Biochemist: The target is an LprI family lysozyme inhibitor from Pleomorphomonadaceae, possibly a single domain of it: MTVCRRVVFSVLALTMATLSPAAGRAADPSFDCDRPKGEIETLICGDDELAALDVELAKAFAGALARSAANNVQDLRSSQDDWVKARNACRQADDKRGCAIDAYRKRLGEI

The starting nanobody, numbered sequentially along its chain, is: QVQLVESGGGLVQAGGSLRLSCAASGRTDIIAYMGWFRQAPGKEREFVAAINWSSGSTYYADSVKGRFTISRDNAKNTVYLQMNSLKPEDTAVYYCAALLAPGSRPRNIRIYAYWGQGTQVTVSS

Here is the predicted structure of the unmutated complex.
């Protein structure tokens, strides 16, 4: 891997660069962590694995939108809204973290 | 499937103004936000401004509030960045980007799916 920091890829950067703000805000999901909407978003904002899954899903969803026909875009957006509600229902689970991880992994396989 | 082309960059003296344009083409129906980012030499690419495509709500980095204005012309699928009171610190390549997921944080560079090739802005003192 040649130059250091941008590939797999990309790369990481390979490096563990300097002390990242990771300890304070490493978790940077696709939504706003200054105003999380409920217990599950709060959990995601404090968990690096969940935040990374959330970013991965946001990218996968962008791909799904790009592949969709124009007349399916609203249905795809509505299904994603429904999925967010289902993910947030993990607040009722005994293992809320495991529930959320499973929700992300399942959705990544569906879209 | 979304192409973005920036224009309007150039050389301007401190205190001057420039207006950048970003024309979107292709699958513009899937755009949720359009944003402007910039990268100065030796620095990371950083958020400048964003606009929600449907609602028109705007978002700005603290360093540009009051000086820069983002706007859009939906009929032309174009966003603009009006940059006033320019400072040497504003010198950078400015990139237009499209974010497709509504309800996302438009400041988060990692979730923008499409990017332009950039336009150079140079502010001399």
């Amino acid at each position: 891997m040649t130059v250091c920091r941008r590939v797999v890829f990309s790369v990481l950067a390979l490096t563990m660069a300097t002390l990242s703000p990771a300890a304070g805000r490493a978790a940077d999901p696709s939504f706003d962590c200054d105003r999380p909407k409920g217990e599950i978003e709060t959990l995601i904002c404090g968990d690096d694995e969940l935040a990374a899954l959330d970013v991965e899903l946001a990218k996968a969803f962008a791909g799904a939108l790009a592949r969709s026909a124009a007349n399916n875009v609203q249905d795809l957006r509505s299904s994603q809204d429904d999925w967010v509600k289902a993910r947030n229902a993990c607040r009722q689970a005994d293992d809320k973290r495991g529930c959320a991880i499973d929700a992300y992994r399942k959705r990544l396989g569906e879209i | 499937q979304v192409q973005l082309v920036e224009s309007g960059g150039g050389l301007v003296q401190a205190g001057g103004s420039l207006r950048l344009s970003c024309a979107a083409s292709g699958r513009t129906d899937i755009i949720a936000y359009m944003g402007w980012f910039r990268q100065a030499p030796g620095k990371e690419r950083e958020f400048v401004a964003a606009i929600n495509w449907s609602s028109g709500s705007t978002y700005y980095a603290d360093s540009v509030k009051g000086r820069f204005t983002i706007s859009r012309d939906n009929a032309k699928n174009t966003v603009y960045l009006q940059m006033n009171s320019l400072k040497p610190e504003d010198t950078a390549v400015y990139y237009c980007a499209a974010l497709l997921a509504p309800g996302s944080r438009p400041r988060n560079i990692r979730i923008y799916a499409y990017w332009g090739q950039g336009t150079q802005v140079t502010v001399s003192s």

Structural biologist: Every structure and outcome here reflects a model's prediction of the interface, not a laboratory measurement.

Biochemist: The first design combines P102A and A113Y in the binder's CDR3. Is it predicted to bind more strongly or more weakly than the start?

Structural biologist: More strongly, so both mutations are kept. A113 only grazes the target's A62, whereas tyrosine lies against A62 and G63, small helix residues that plausibly leave room for a ring. Meanwhile, P102A gives up most of the proline's contact with target R77. Since they arrive together, neither mutation can take the credit.

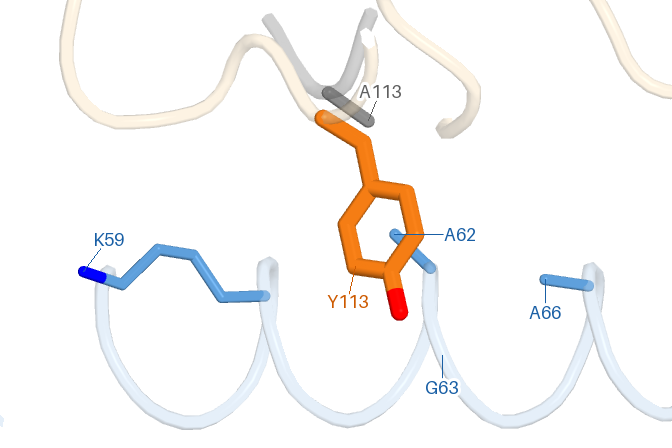
A113Y near target A62 and G63, with the old side chain gray, the new one orange and target residues blue. Here and below, any dashes link polar atoms that lie close in one sampled model; the text counts only contacts that most of the models share.

Biochemist: Does I111V, also in CDR3, give a stronger predicted binder?

Structural biologist: No, it does about as well as the best design so far, and isn't kept. Valine rests against the target's loop residue S30 just as isoleucine does, so the extra carbon seems dispensable. Binder N108 loses its hydrogen bond to the backbone of target D28, at no evident cost.

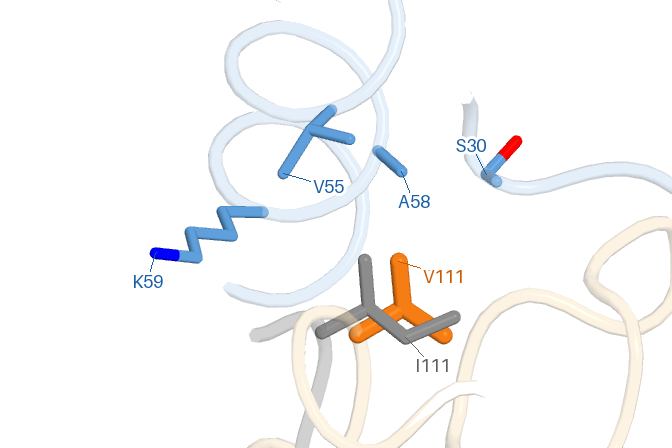
I111V with target S30, V55, A58 and K59.

Biochemist: With I30N in CDR1 and S104L in CDR3, which way does predicted binding move?

Structural biologist: Sharply downward, and the model can't settle on a binding position. Binder I30 normally touches target A66 and hydrogen-bonds to R77 through its backbone, while binder S104 only brushes target S30. A polar asparagine may suit the nonpolar surface around A66 poorly, but the leucine could also be responsible.

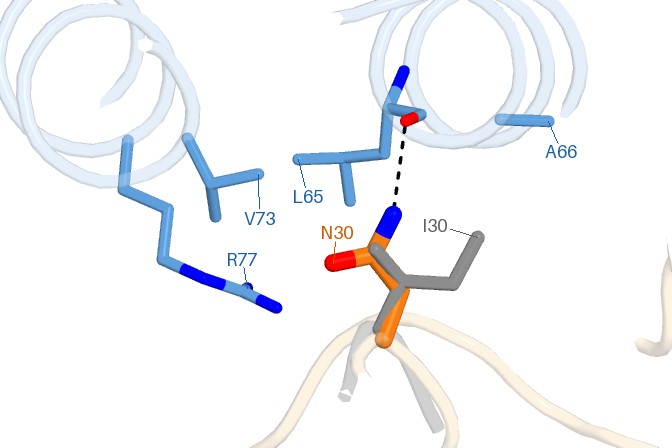
I30N with target L65, A66, V73 and R77.

Biochemist: Should L100V, in CDR3, count as a predicted gain in binding?

Structural biologist: No, it's a large loss. Valine keeps leucine's contact with target A62 and the backbone hydrogen bond to R77, and even adds L65, though binder R110 comes away from target V55. Those contacts don't explain so large a drop. Perhaps branching next to the backbone distorts the loop.

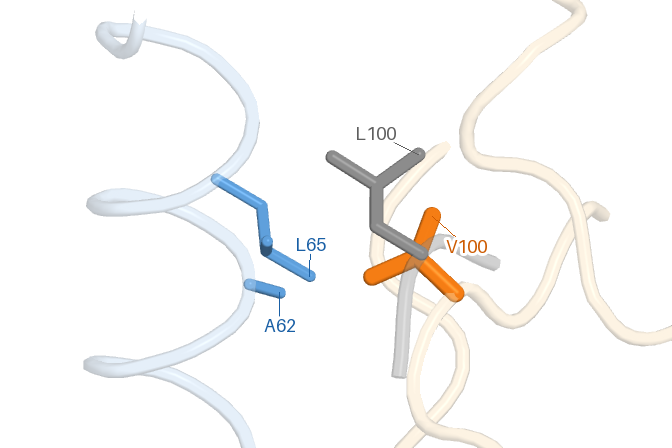
L100V with target A62 and L65.

Biochemist: Is a design with R27S in CDR1 and Y114L in CDR3 predicted to bind more strongly?

Structural biologist: No, it appears far weaker, with no reliable placement on the target. In the best design so far, binder R27 hydrogen-bonds to the backbone of target S68 and lies against A70, while Y114 scarcely reaches A66. Losing the arginine's reach is a plausible cause, but this pair can't separate the two mutations.

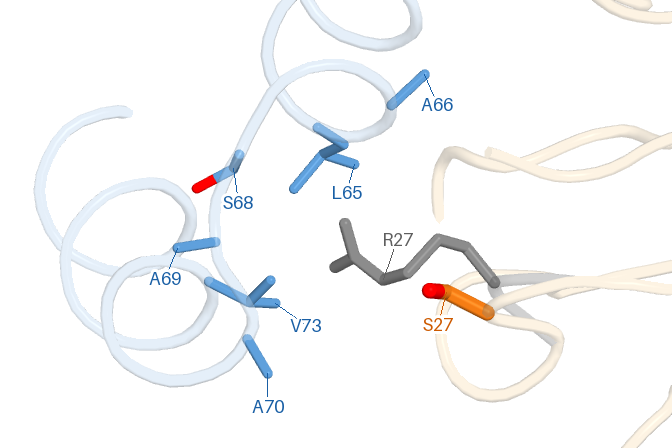
R27S with target A66, S68, A69 and A70.

Biochemist: True or false: I30L would outperform the best design so far in predicted binding.

Structural biologist: False, they roughly tie, and isoleucine stays. Leucine trades target A66 for L65 and V73 and preserves the backbone hydrogen bond to R77, while binder Y113 picks up A66. This nonpolar helical patch seems to accept either shape of hydrophobic side chain.

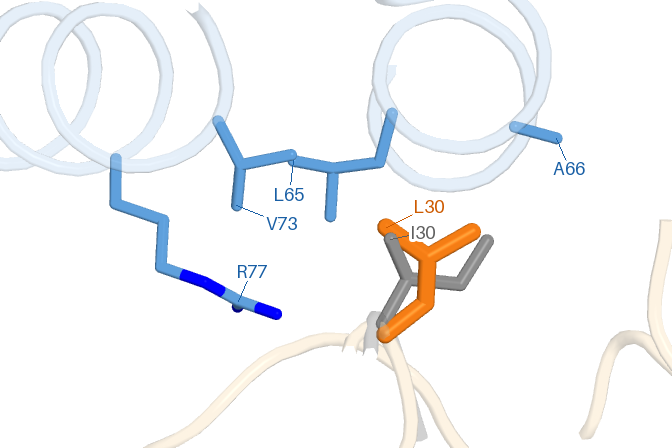
I30L with target L65, A66, V73 and R77.

Biochemist: R27K keeps the positive charge in CDR1. Is the prediction stronger or weaker?

Structural biologist: Much weaker. Lysine hydrogen-bonds to the backbone of target L65, A66 and S68, but lacks arginine's contact with A70. Charge and hydrogen bonding evidently aren't enough. My inference is that arginine's flat guanidinium group fits where this helix turns into a loop in a way that lysine's amine cannot.

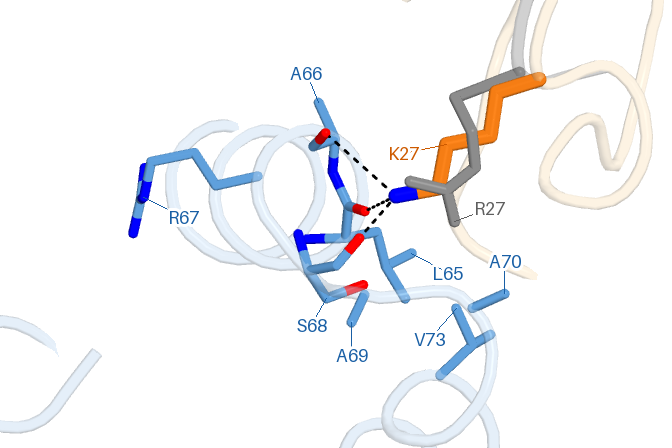
R27K with target L65, A66, S68 and A70.

Biochemist: Do A101D and Y113F, both in CDR3, make a stronger predicted binder?

Structural biologist: No, a weaker one. Aspartate, like alanine, only skims target F61 and R77, forming no salt bridge. Phenylalanine keeps target A62 but exchanges G63 for A58 and K59. Elsewhere, binder R27 and I30 gain contacts while N108 and R110 lose some. An unpaired charge beside F61 could be costly, though the mutations can't be judged separately.

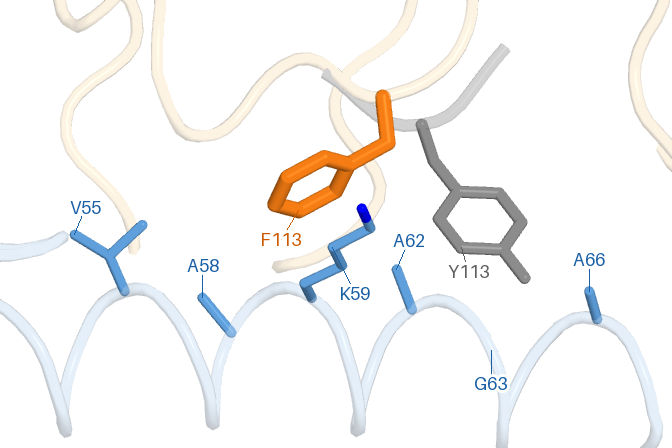
Y113F with target A58, K59, A62 and G63.

Biochemist: What direction does the prediction take with I111R?

Structural biologist: Steeply downward, and no convincing complex emerges. The binder's isoleucine sits against target S30, and valine serves about equally there. I suspect this spot takes a compact nonpolar side chain but can't accommodate a long, charged one, even with acidic target residues nearby.

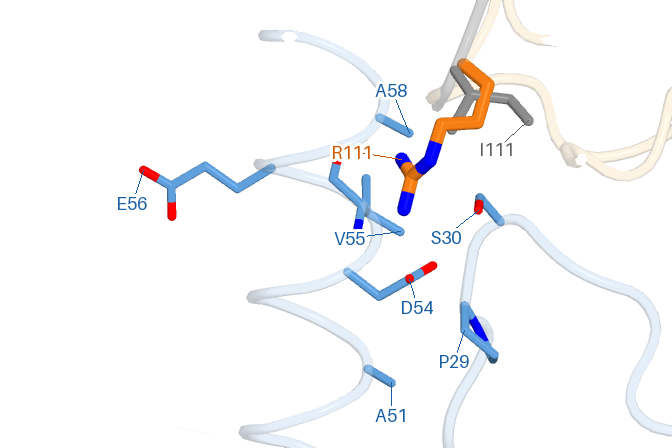
I111R, laid onto the earlier design's pose, with target S30, D54, V55 and E56.

Biochemist: Is R27S on its own predicted to gain binding?

Structural biologist: No, it loses a great deal. Serine makes no lasting contact, so the bond to the target's S68 backbone and the contact with A70 both disappear. Target A66 also passes from binder I30 to Y113. This mutation is enough for a large drop without Y114L and, taken with lysine, suggests a need for arginine itself.

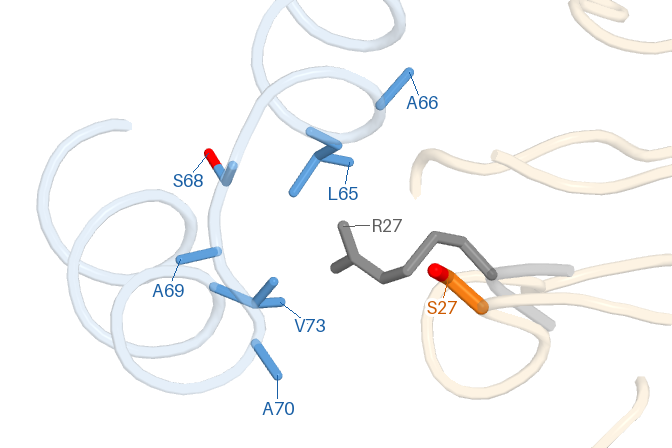
R27S with target L65, A66, S68 and A70.

Biochemist: Is R110S, in CDR3, expected to bind more strongly?

Structural biologist: No, it appears comparable, and isn't adopted. Arginine leans on the target's helix at V55, whereas serine just grazes V55 and K59. That contact seems to contribute little, so this arginine looks far more replaceable than binder R27.

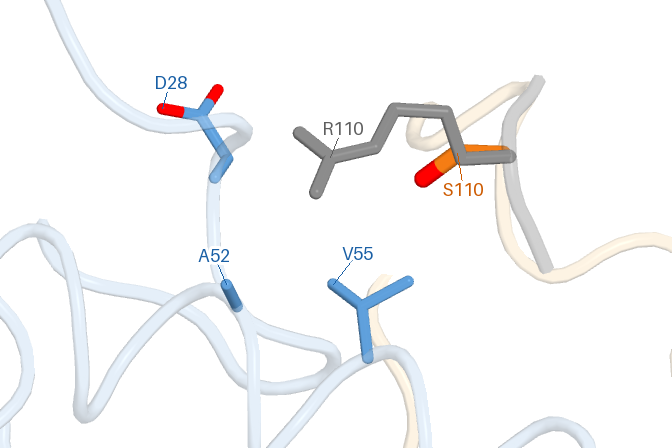
R110S with target D28, A52 and V55.

Biochemist: True or false: G103T, in CDR3, would beat the best design so far in the predictions.

Structural biologist: False, it would underperform. Glycine has no consistent contact with the target, and threonine adds a hydrogen bond to the backbone of target S30, so contacts don't account for the loss. Glycine can adopt backbone angles that threonine resists, and the loop may depend on that freedom.

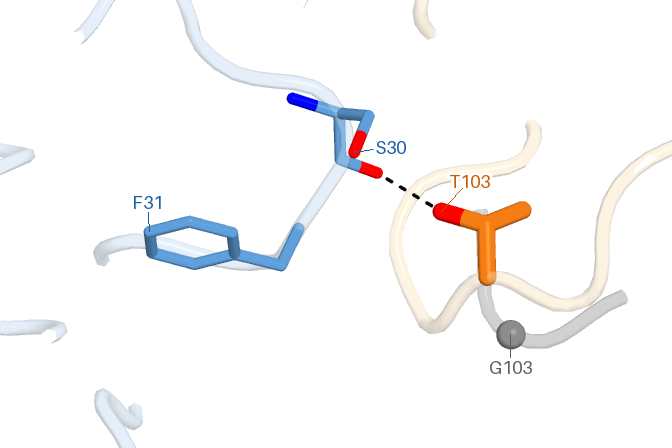
G103T with target S30 and F31.

Biochemist: Is A101V alone a stronger or weaker predicted binder?

Structural biologist: Stronger, and it becomes the best design so far. Alanine hardly reaches target F61 and R77, but valine nestles against A58, F61 and A62, and binder I30 adds contact with target V73. A somewhat larger hydrophobic group probably fills space on this nonpolar helix face, which aspartate did not do in the earlier pair.

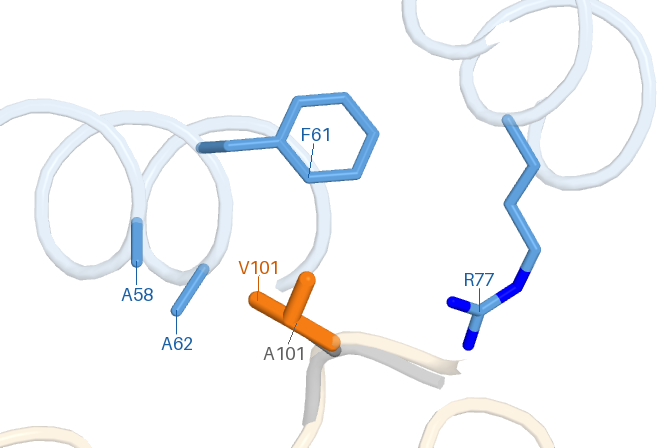
A101V with target A58, F61, A62 and R77.

Biochemist: Does R105N, in CDR3, give a stronger binder in the model?

Structural biologist: Yes, stronger, and it's carried forward. Asparagine retains the backbone-to-backbone hydrogen bond with target S30 and the packing against F31 and D32. It gives up a salt bridge to D28, while binder V101 loses target F61 and binder I111 loses target V55. The contacts don't explain the gain, though a shorter side chain may cost less to hold still.

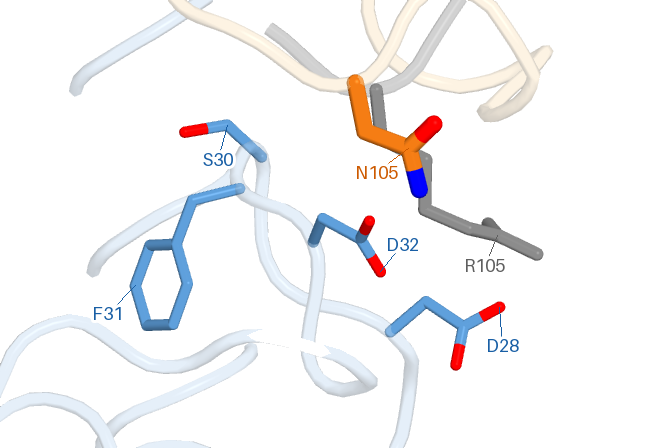
R105N with target D28, S30, F31 and D32.

Biochemist: With V101 and N105 in place, which way does I30L shift predicted binding?

Structural biologist: Neither way, so isoleucine remains. Leucine holds on to target L65 and V73 and the backbone bond to R77, but lets go of A66. Binder V101 shifts from target A58 to F61. In both backgrounds, hydrophobic character seems to matter more than the exact branching.

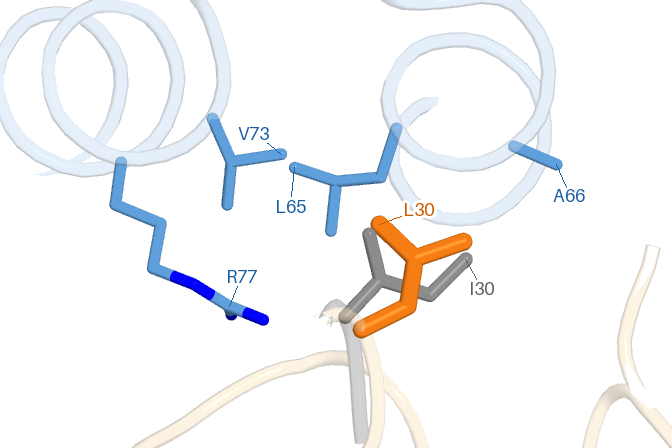
I30L with target L65, A66, V73 and R77.

Biochemist: Would you call N108Q, in CDR3, a predicted gain?

Structural biologist: No, it's neutral, and we stay with asparagine. Both amides hydrogen-bond to the backbone of target D28 and P29, and binder V101 regains target F61. The loop appears able to absorb the extra length while making the same bonds.

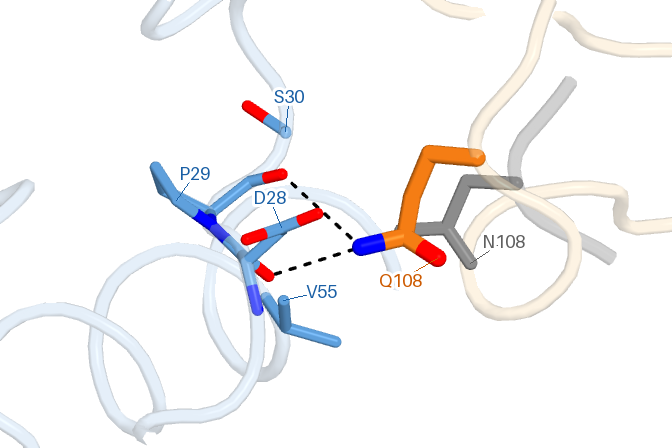
N108Q with target D28, P29, S30 and V55.

Biochemist: Are S104H and N105S together predicted to strengthen binding?

Structural biologist: No, the design looks comparable and isn't kept. Where binder S104 barely meets target S30, histidine hydrogen-bonds to it and packs against both S30 and A58. S105 keeps the backbone bond to target S30 but loses F31 and D32. Binder L100 also adds target L65, and V101 swaps A58 for F61. Gains and losses may cancel, or each may matter little.

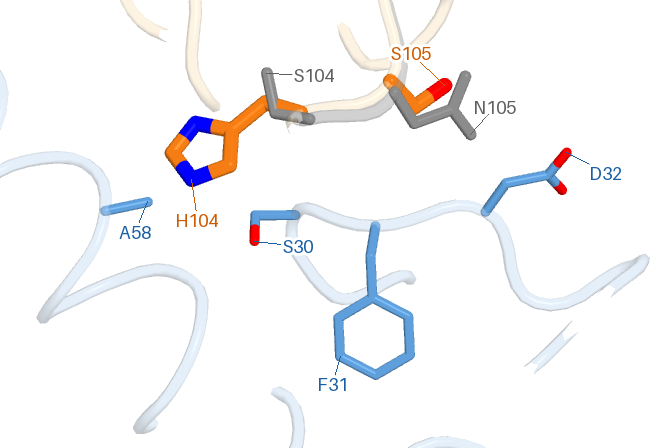
S104H and N105S with target S30, F31, D32 and A58.

Biochemist: True or false: Y113N would outperform the best design so far in modelled binding.

Structural biologist: False, they'd be about level, and tyrosine stays. Its packing on target A62 and G63 dwindles to a faint touch on A62. Binder S104 and I111 gain contact with target S30 and V55 respectively, while R27 loses A70. The ring looks dispensable in this background, another reason not to credit the first design's gain to tyrosine alone.

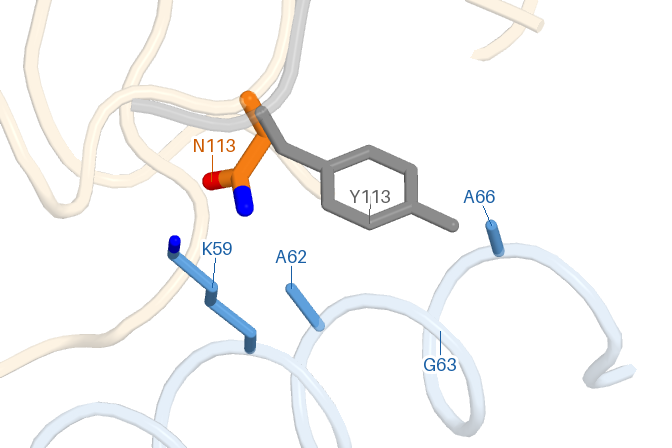
Y113N with target K59, A62, G63 and A66.

Biochemist: Which design is best overall?

Structural biologist: The one carrying A101V, P102A, R105N and A113Y. It is predicted to bind far better than the start, with a confidently modelled interface. Its sequence is: QVQLVESGGGLVQAGGSLRLSCAASGRTDIIAYMGWFRQAPGKEREFVAAINWSSGSTYYADSVKGRFTISRDNAKNTVYLQMNSLKPEDTAVYYCAALLVAGSNPRNIRIYYYWGQGTQVTVSS

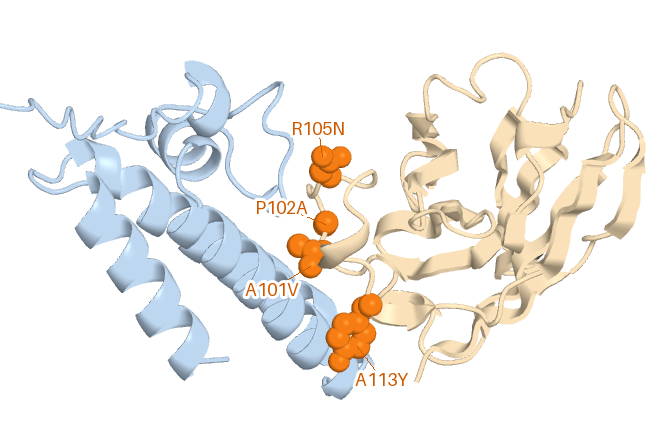
The final complex, with the target pale blue, the binder pale orange and side chains that differ from the start as orange spheres.

Biochemist: So what does this target want from a binder?

Structural biologist: The predictions favor hydrophobic side chains on its helices and backbone hydrogen bonds along its loops. In CDR1, that means arginine at 27, reaching target S68 and A70, and isoleucine or leucine at 30, against target L65 and V73. In CDR3, they favor leucine at 100 and valine at 101, on the helix face around target A58 and A62. The binder's backbone at 30 and 100 bonds to target R77.

Along the target's loop from D28 to D32, they favor asparagine over arginine at binder position 105, either amide at 108, and isoleucine or valine at 111. Glycine at 103 is worth keeping, probably for loop shape, while 110 and 113 tolerate smaller polar residues.

The mutations to avoid are R27K, R27S, L100V, G103T and I111R, along with the pairs I30N with S104L and A101D with Y113F, whose members aren't tested singly. An added hydrogen bond or a conserved charge doesn't by itself promise better predicted binding.